# Fitting an antibody to the loops and helix of YkuV

A histidine sat on a surface loop of YkuV, a thiol-disulfide oxidoreductase from Bacillaceae, with a helix to one side and a stretch rich in glutamates to the other. This surface was the target for a ranked series of variants of an antibody Fv. The structures and binding effects described here may be plausible, but all were computed and none measured.

Target sequence: MQLRESIPDLSGATNWLHQEIRKEELEHGLPVLIHFWSVSCDSCKRNIPVLNSVMEAHKGKIQVIAVHMPRSEKDKDLKQVIQQAQKYNIVQPIAIDDQYSLAHSFSVRTVPAYFLFDGEGQLRYKQTSGSARLLKKRIERFVD

Starting Fv: VH: QVQLQESGPGLVKPSETLSLTCTVSGFFLSYGYYHWVRQAPGKGLEWLGVIHISGFERYNTPFTSRLTISVDTSKNQFSLKLSSVTAADTAVYYCARADGTGLSHWGQGTLVTVSS VL: EIVLTQSPDFQSVTPKEKVTITCRASQSVIRYLHWYQQKPDQSPKLLIKHVSTLASGIPSRFSGSGSGTDFTLTINSLEAEDAATYYCQQNFNGLYTFGQGTKLEIK

Here is the predicted structure of the unmutated complex.
Amino acid sequence: MQLRESIPDLSGATNWLHQEIRKEELEHGLPVLIHFWSVSCDSCKRNIPVLNSVMEAHKGKIQVIAVHMPRSEKDKDLKQVIQQAQKYNIVQPIAIDDQYSLAHSFSVRTVPAYFLFDGEGQLRYKQTSGSARLLKKRIERFVD
Amino acid sequence: QVQLQESGPGLVKPSETLSLTCTVSGFFLSYGYYHWVRQAPGKGLEWLGVIHISGFERYNTPFTSRLTISVDTSKNQFSLKLSSVTAADTAVYYCARADGTGLSHWGQGTLVTVSS
Amino acid sequence: EIVLTQSPDFQSVTPKEKVTITCRASQSVIRYLHWYQQKPDQSPKLLIKHVSTLASGIPSRFSGSGSGTDFTLTINSLEAEDAATYYCQQNFNGLYTFGQGTKLEIK
């Protein structure tokens, strides 16, 4: 994805956990964070506690959607995805992307990947690896 | 068509455990999130908790020490256990199912009275 | 904990009138706000999900609006069958709370 591109359609997800959400149901005027993770991705899971802390500190000021992008057929085990969501306290809507439709729309090849959109739904920042501290700093500047 | 039915004792003694079961028909439990909600006489709705059969569960904060929700997939049921009950736990108890975002399907409710 | 405060607690209304019920959240719930109708001795019924999307089978005289902390349920041209208690409910971050309810009665 290029900066200033709009949030892709989310309807291509294979399934949803917690809540299902369409992009039209997102609140206009609030930023959106879409993050890609996998149950087999240790660096994704190390970043999740930091992301949870940022979300708690800025509750109601940013909309968050998780996308589970499997790295192998073994990662498609929905029971594992739900159990890891419990373990890491992922309570936001989780799009299950077993057919890589969302990965294609966001041009994601590897996890973790993070996409930060402004209140008009335009991409303002993306990060395809790196530390949770850099992501936290960027989110905090963006939500004030 | 999804139907939910609460069952269990209508009278529970103080300090004991309130146990209720919700029987689900029309769908297997694996196709949604299942909730317990209660309503004290003349009062509003109070959410208790949610479960998915694969182990995801959340409880309303005041109940985290007393409340357990569990699933029996062989009977297509989910259950509530609320320990150490008092008169304040007297309520109509509802089971409900979410269809993505809202609580779209509700049982008829069952009154549980906590009294000696 | 996110507290939802409804206004008014009670309203006596005339058929055919427009009725407005408000719900205020103690912090933003974004658009994770839903509305329910409960008639006496009945289970709650989902009316509106995600602020403004009508649930299946709900008449078009019901509508919802708002975002963040301030939300409104509107009944255009009230009918006698709309006498009930109405609840807002949020599920932001996987925890659920209900407003205290608004009871509508027909004059």

Binder residues carry H: for the heavy chain or L: for the light chain, and target residues have no prefix. Numbering runs sequentially along each chain, without an antibody scheme. Each round began from the baseline, meaning the best design so far.

## The helix face and the Leu30 patch

Round 1 paired H:p.Ser54Gly with L:p.Ile30Tyr. H:Ser54, in CDR-H2, had rested against Lys79 and Ile82 of the helix, while L:Ile30, in CDR-L1, nestled among Glu27, Leu30, Gly60 and Gln63. Swapped into the starting design, the pair impaired predicted binding and was dropped.

The variant could not be placed reliably on the target. Tyrosine may have been too bulky, or glycine may have given up useful packing, but the two effects could not be separated.

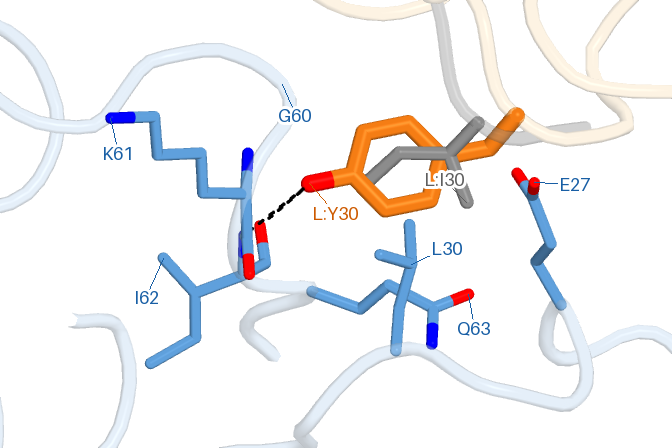
L:p.Ile30Tyr, with the old side chain in gray, the new one in orange, and target residues including Glu27, Leu30, Gly60 and Gln63 in blue. Only one of the repeated predictions is pictured each time, with dashes for its possible hydrogen bonds; the description keeps to bonds found in a majority of the models.

## Around Glu25 and Lys59

Round 2 combined H:p.Tyr31Asn and H:p.Thr101Lys. H:Tyr31, in CDR-H1, had made no lasting contact, and H:Thr101, in CDR-H3, only grazed Glu20. With these mutations, predicted affinity rose, and both entered the baseline.

H:Asn31 made no lasting contact either, but H:Lys101 formed a salt bridge with Glu25, despite lying near the similarly charged Arg22. That bridge was a plausible source of the gain, though this round did not isolate it.

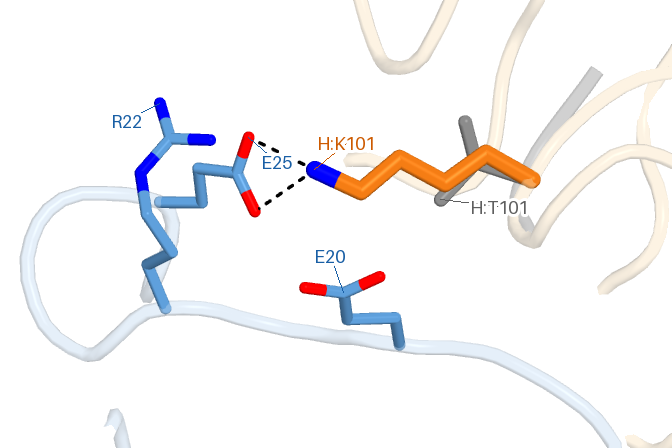
H:p.Thr101Lys beside target residues Glu20, Arg22 and Glu25.

Round 3 tried L:p.Gln27Glu in CDR-L1, where the glutamine had just brushed Lys59. The computed verdict was an improvement, and the mutation was kept.

L:Glu27 made a salt bridge with Lys59, and elsewhere H:Lys101 gained a hydrogen bond to the Glu20 backbone. Glutamate has nearly the shape of glutamine, so it probably added an attractive charge without needing more room.

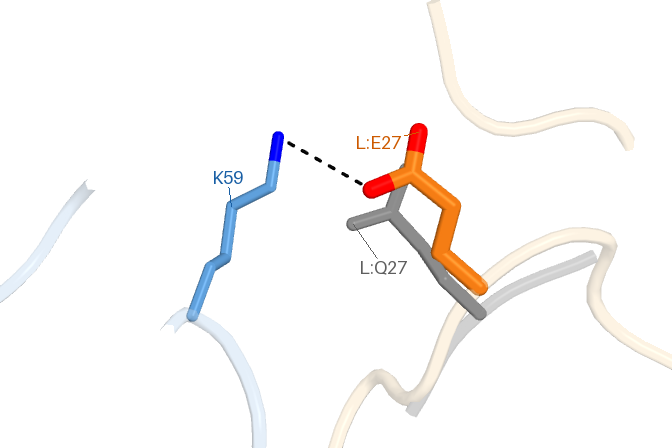
L:p.Gln27Glu next to the target's Lys59.

## Beside Gln86 and Lys59

Round 4 brought H:p.Gly55Ser and H:p.Glu57Lys into CDR-H2. H:Gly55 had scarcely reached Gln86, while H:Glu57 hydrogen-bonded to it through its own backbone. The binder bearing both was predicted to underperform the baseline by a wide margin and was set aside.

No dependable model of the complex emerged. Replacing glycine can restrict a loop's shape, and reversing a charge can disturb its neighbors, so either could have been responsible.

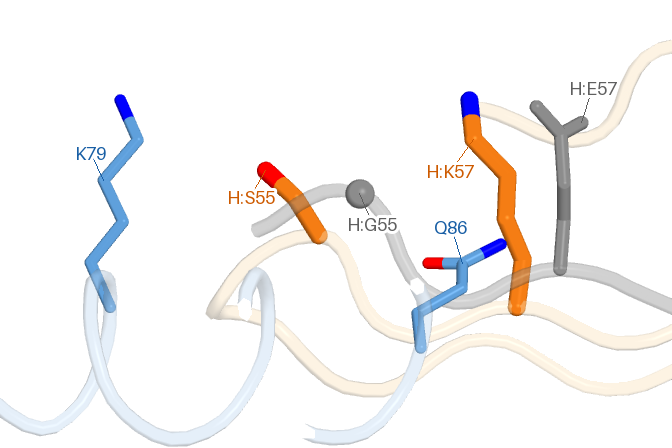
H:p.Gly55Ser and H:p.Glu57Lys with target residues Lys79 and Gln86.

Round 5 tested H:p.Glu57Ser alone, again replacing the residue whose backbone bonded to Gln86. The mutation seemed to diminish modelled affinity sharply, so the glutamate stayed.

The binding pose was again uncertain. A backbone bond did not explain the loss, since serine could offer the same one. With both lysine and serine variants faring poorly, the glutamate may have supported the loop's shape or charge balance.

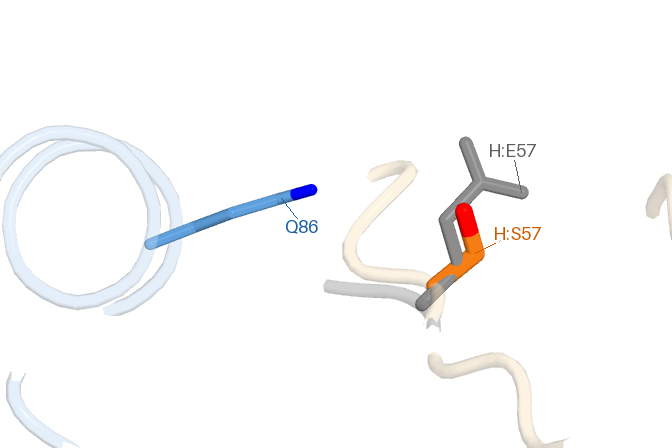
H:p.Glu57Ser near the target's Gln86.

Round 6 moved to CDR-L3 with L:p.Phe92Leu, where the ring had leaned on Lys59. Predicted engagement of the target persisted about unchanged, and the baseline kept its phenylalanine.

Leucine also lay against Lys59, while H:Arg58 picked up contact with Val91 and L:Ser28 a hydrogen bond to the Gly60 backbone. Either hydrophobic side chain could apparently cover the lysine's hydrocarbon stem.

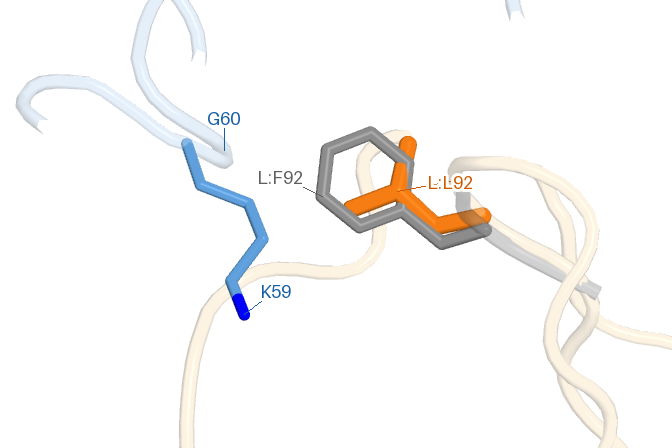
L:p.Phe92Leu with target residues Lys59 and Gly60.

## The acidic stretch and its neighbors

Round 7 joined H:p.Lys101Leu to L:p.Arg31Asn. H:Lys101 had bonded to Glu25 and the Glu20 backbone. L:Arg31, in CDR-L1, had lain along Glu27 in a salt bridge and hydrogen-bonded to the Glu25 backbone. Introduced into the baseline, the pair severely impaired predicted binding and was discarded.

There was no trustworthy pose to inspect. Removing two positive charges opposite acidic residues was a likely cause, though each mutation's share was unknown.

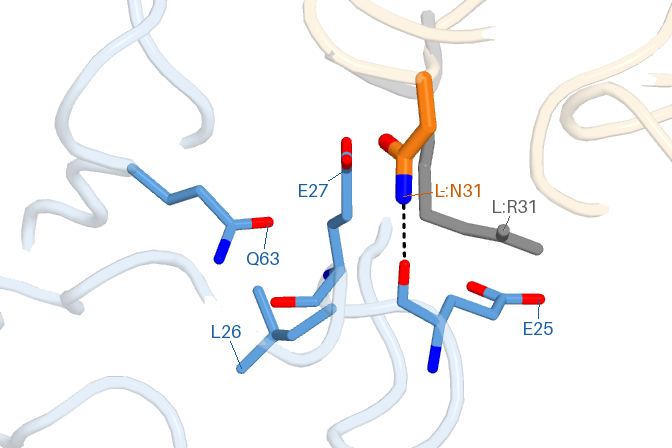
L:p.Arg31Asn among target residues Glu25, Leu26, Glu27 and Gln63.

Round 8 applied H:p.Ser54Asn and L:p.Ile30Leu, replacing the serine against Lys79 and Ile82 and the isoleucine in the Leu30 patch. With these two, computed affinity fell steeply, and the baseline stood.

The complex could not be modelled with confidence. Leucine branches differently from isoleucine and might have fitted poorly, or the polar asparagine might have been unwelcome beside Ile82.

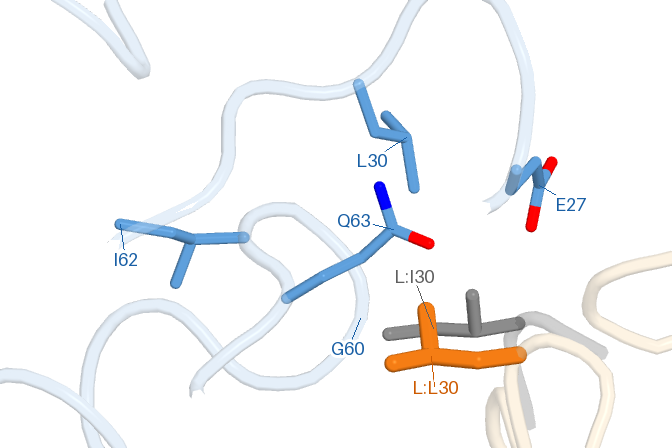
L:p.Ile30Leu with target residues Glu27, Leu30, Gly60, Ile62 and Gln63.

## The His18 loop

Round 9 made the CDR-H1 mutation H:p.Tyr33Thr. The tyrosine had pressed against Leu17 and His18, hydrogen-bonding to both the backbone and side chain of that histidine. The prediction amounted to a major setback, and tyrosine was retained.

No reliable pose was found. Threonine has a hydroxyl too, but it was probably too short to reach the same partners or replace the ring's packing.

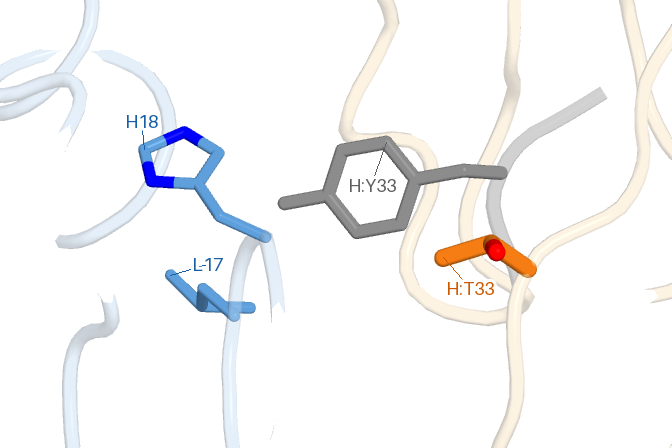
H:p.Tyr33Thr facing target residues Leu17 and His18.

Round 10 coupled H:p.Phe56Glu with L:p.Tyr32His. H:Phe56, in CDR-H2, had spanned His18, Ile82 and Gln86, while L:Tyr32, in CDR-L1, covered Gln19, Ile21 and Pro93. The binder carrying both fell far short of the baseline in predicted binding, and neither was kept.

Its placement remained unresolved. Burying glutamate where a hydrophobic ring had been could be costly, and the smaller histidine might also have lost packing.

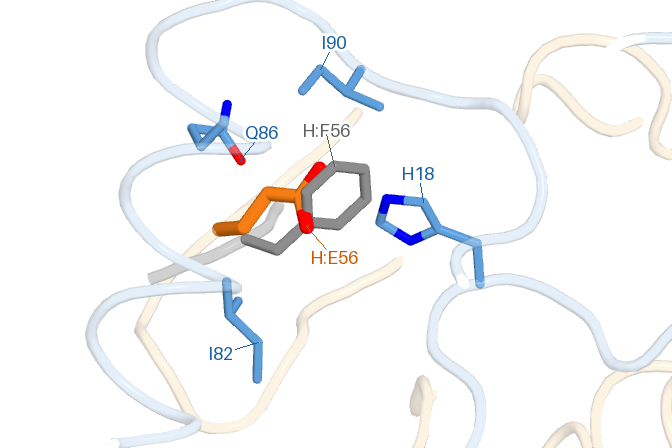
H:p.Phe56Glu, laid onto the earlier design's pose, with target residues His18, Ile82, Gln86 and Ile90.

## From Glu25 to the helix

Round 11 restored the starting residue with H:p.Lys101Thr, removing the lysine that had bonded to Glu25 and the Glu20 backbone. This appeared to diminish predicted affinity greatly, so lysine remained.

Threonine merely skimmed Glu20. Added contact between L:Ser67 and Glu27, and a hydrogen bond from L:Asn91 to Gln19, did not compensate. This single mutation isolated the lysine's value, which most likely came from its salt bridge.

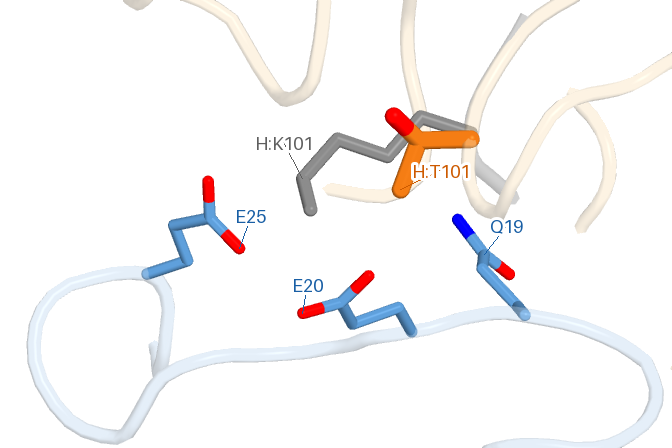
H:p.Lys101Thr beside target residues Gln19, Glu20 and Glu25.

Round 12 tested H:p.Ser54Phe, at the serine that touched Lys79 and Ile82. Modelled engagement of the target intensified, and the variant became the baseline.

The ring kept both contacts and reached Leu78 as well. H:Phe56 added contact with Ala85, and H:Arg58 hydrogen-bonded to Gln86 and Asn89, although H:Lys101 lost its bond to the Glu20 backbone. Phenylalanine probably covered the helix's hydrophobic face in a way that serine, glycine and asparagine could not.

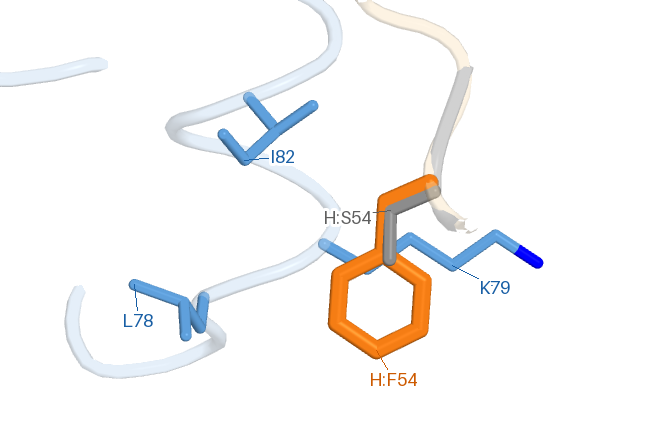
H:p.Ser54Phe against target residues Leu78, Lys79 and Ile82.

## Against Leu30 and Leu17

Round 13 introduced L:p.Ile30Lys, where isoleucine had fitted among Glu27, Leu30, Gly60 and Gln63. Placed in the baseline, the mutation badly impaired predicted binding and was not carried forward.

Lysine kept only Leu30 and Gln63. L:Arg31 shifted its packing from Glu27 to Glu25, H:Tyr33 lost touch with Leu17, and the backbone hydrogen bond between H:Gly100 and Glu20 disappeared. A long, charged side chain may have unseated the wider interface. A need for isoleucine's compact shape would also fit the paired tyrosine and leucine results.

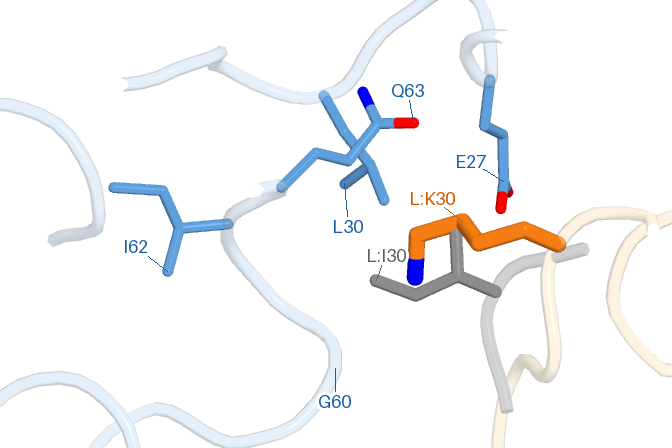
L:p.Ile30Lys among target residues Glu27, Leu30, Gly60, Ile62 and Gln63.

Round 14 tried H:p.Tyr33Ile, replacing the ring that lay against Leu17 and His18 and hydrogen-bonded to the latter. With isoleucine there, expected affinity dropped far below that of the baseline, which stayed as it was.

No convincing pose emerged. Since neither threonine nor isoleucine could stand in, the site probably needed tyrosine's combination of reach, ring and hydroxyl.

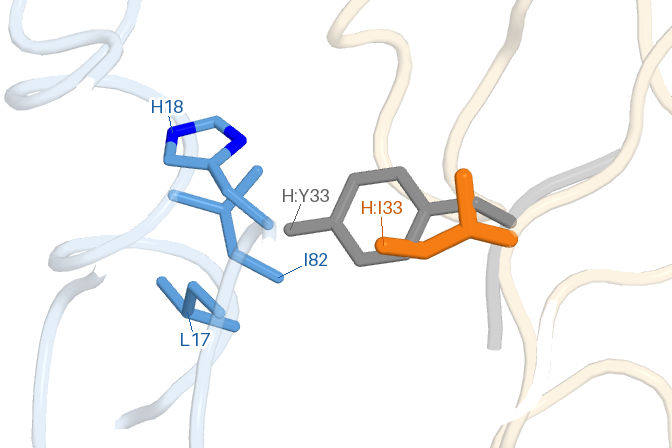
H:p.Tyr33Ile with target residues Leu17, His18 and Ile82.

## The whole interface

The best design came from round 12 and carried H:p.Tyr31Asn, H:p.Ser54Phe, H:p.Thr101Lys and L:p.Gln27Glu. Its predicted binding was far better than the start's, and its interface was modelled with confidence.

Final Fv: VH: QVQLQESGPGLVKPSETLSLTCTVSGFFLSNGYYHWVRQAPGKGLEWLGVIHIFGFERYNTPFTSRLTISVDTSKNQFSLKLSSVTAADTAVYYCARADGKGLSHWGQGTLVTVSS VL: EIVLTQSPDFQSVTPKEKVTITCRASESVIRYLHWYQQKPDQSPKLLIKHVSTLASGIPSRFSGSGSGTDFTLTINSLEAEDAATYYCQQNFNGLYTFGQGTKLEIK

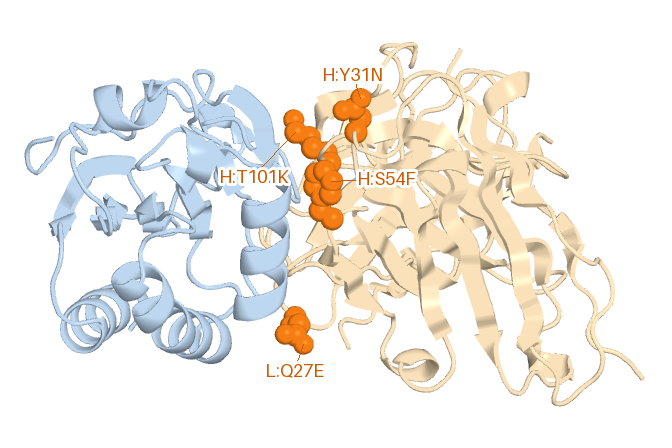
The whole final complex, with the target in pale blue, the binder in pale orange, and side chains that differ from the start as orange spheres.

The predictions favored a binder with aromatic rings over the His18 loop and the helix: tyrosine at H:33 and phenylalanine at H:54, probably supported by H:Phe56 and L:Tyr32, which were only tested together. They also favored complementary charges, with lysine at H:101 for Glu25, glutamate at L:27 for Lys59 and, less certainly, arginine at L:31 for Glu27. Isoleucine suited L:30 and glutamate suited H:57, the latter for reasons its contacts left unclear, while L:92 accepted phenylalanine or leucine.

The changes to avoid, by the same predictions, were shrinking H:Tyr33, putting lysine into the Leu30 patch, replacing H:Glu57, and stripping away the positive charge that faced the target's glutamates.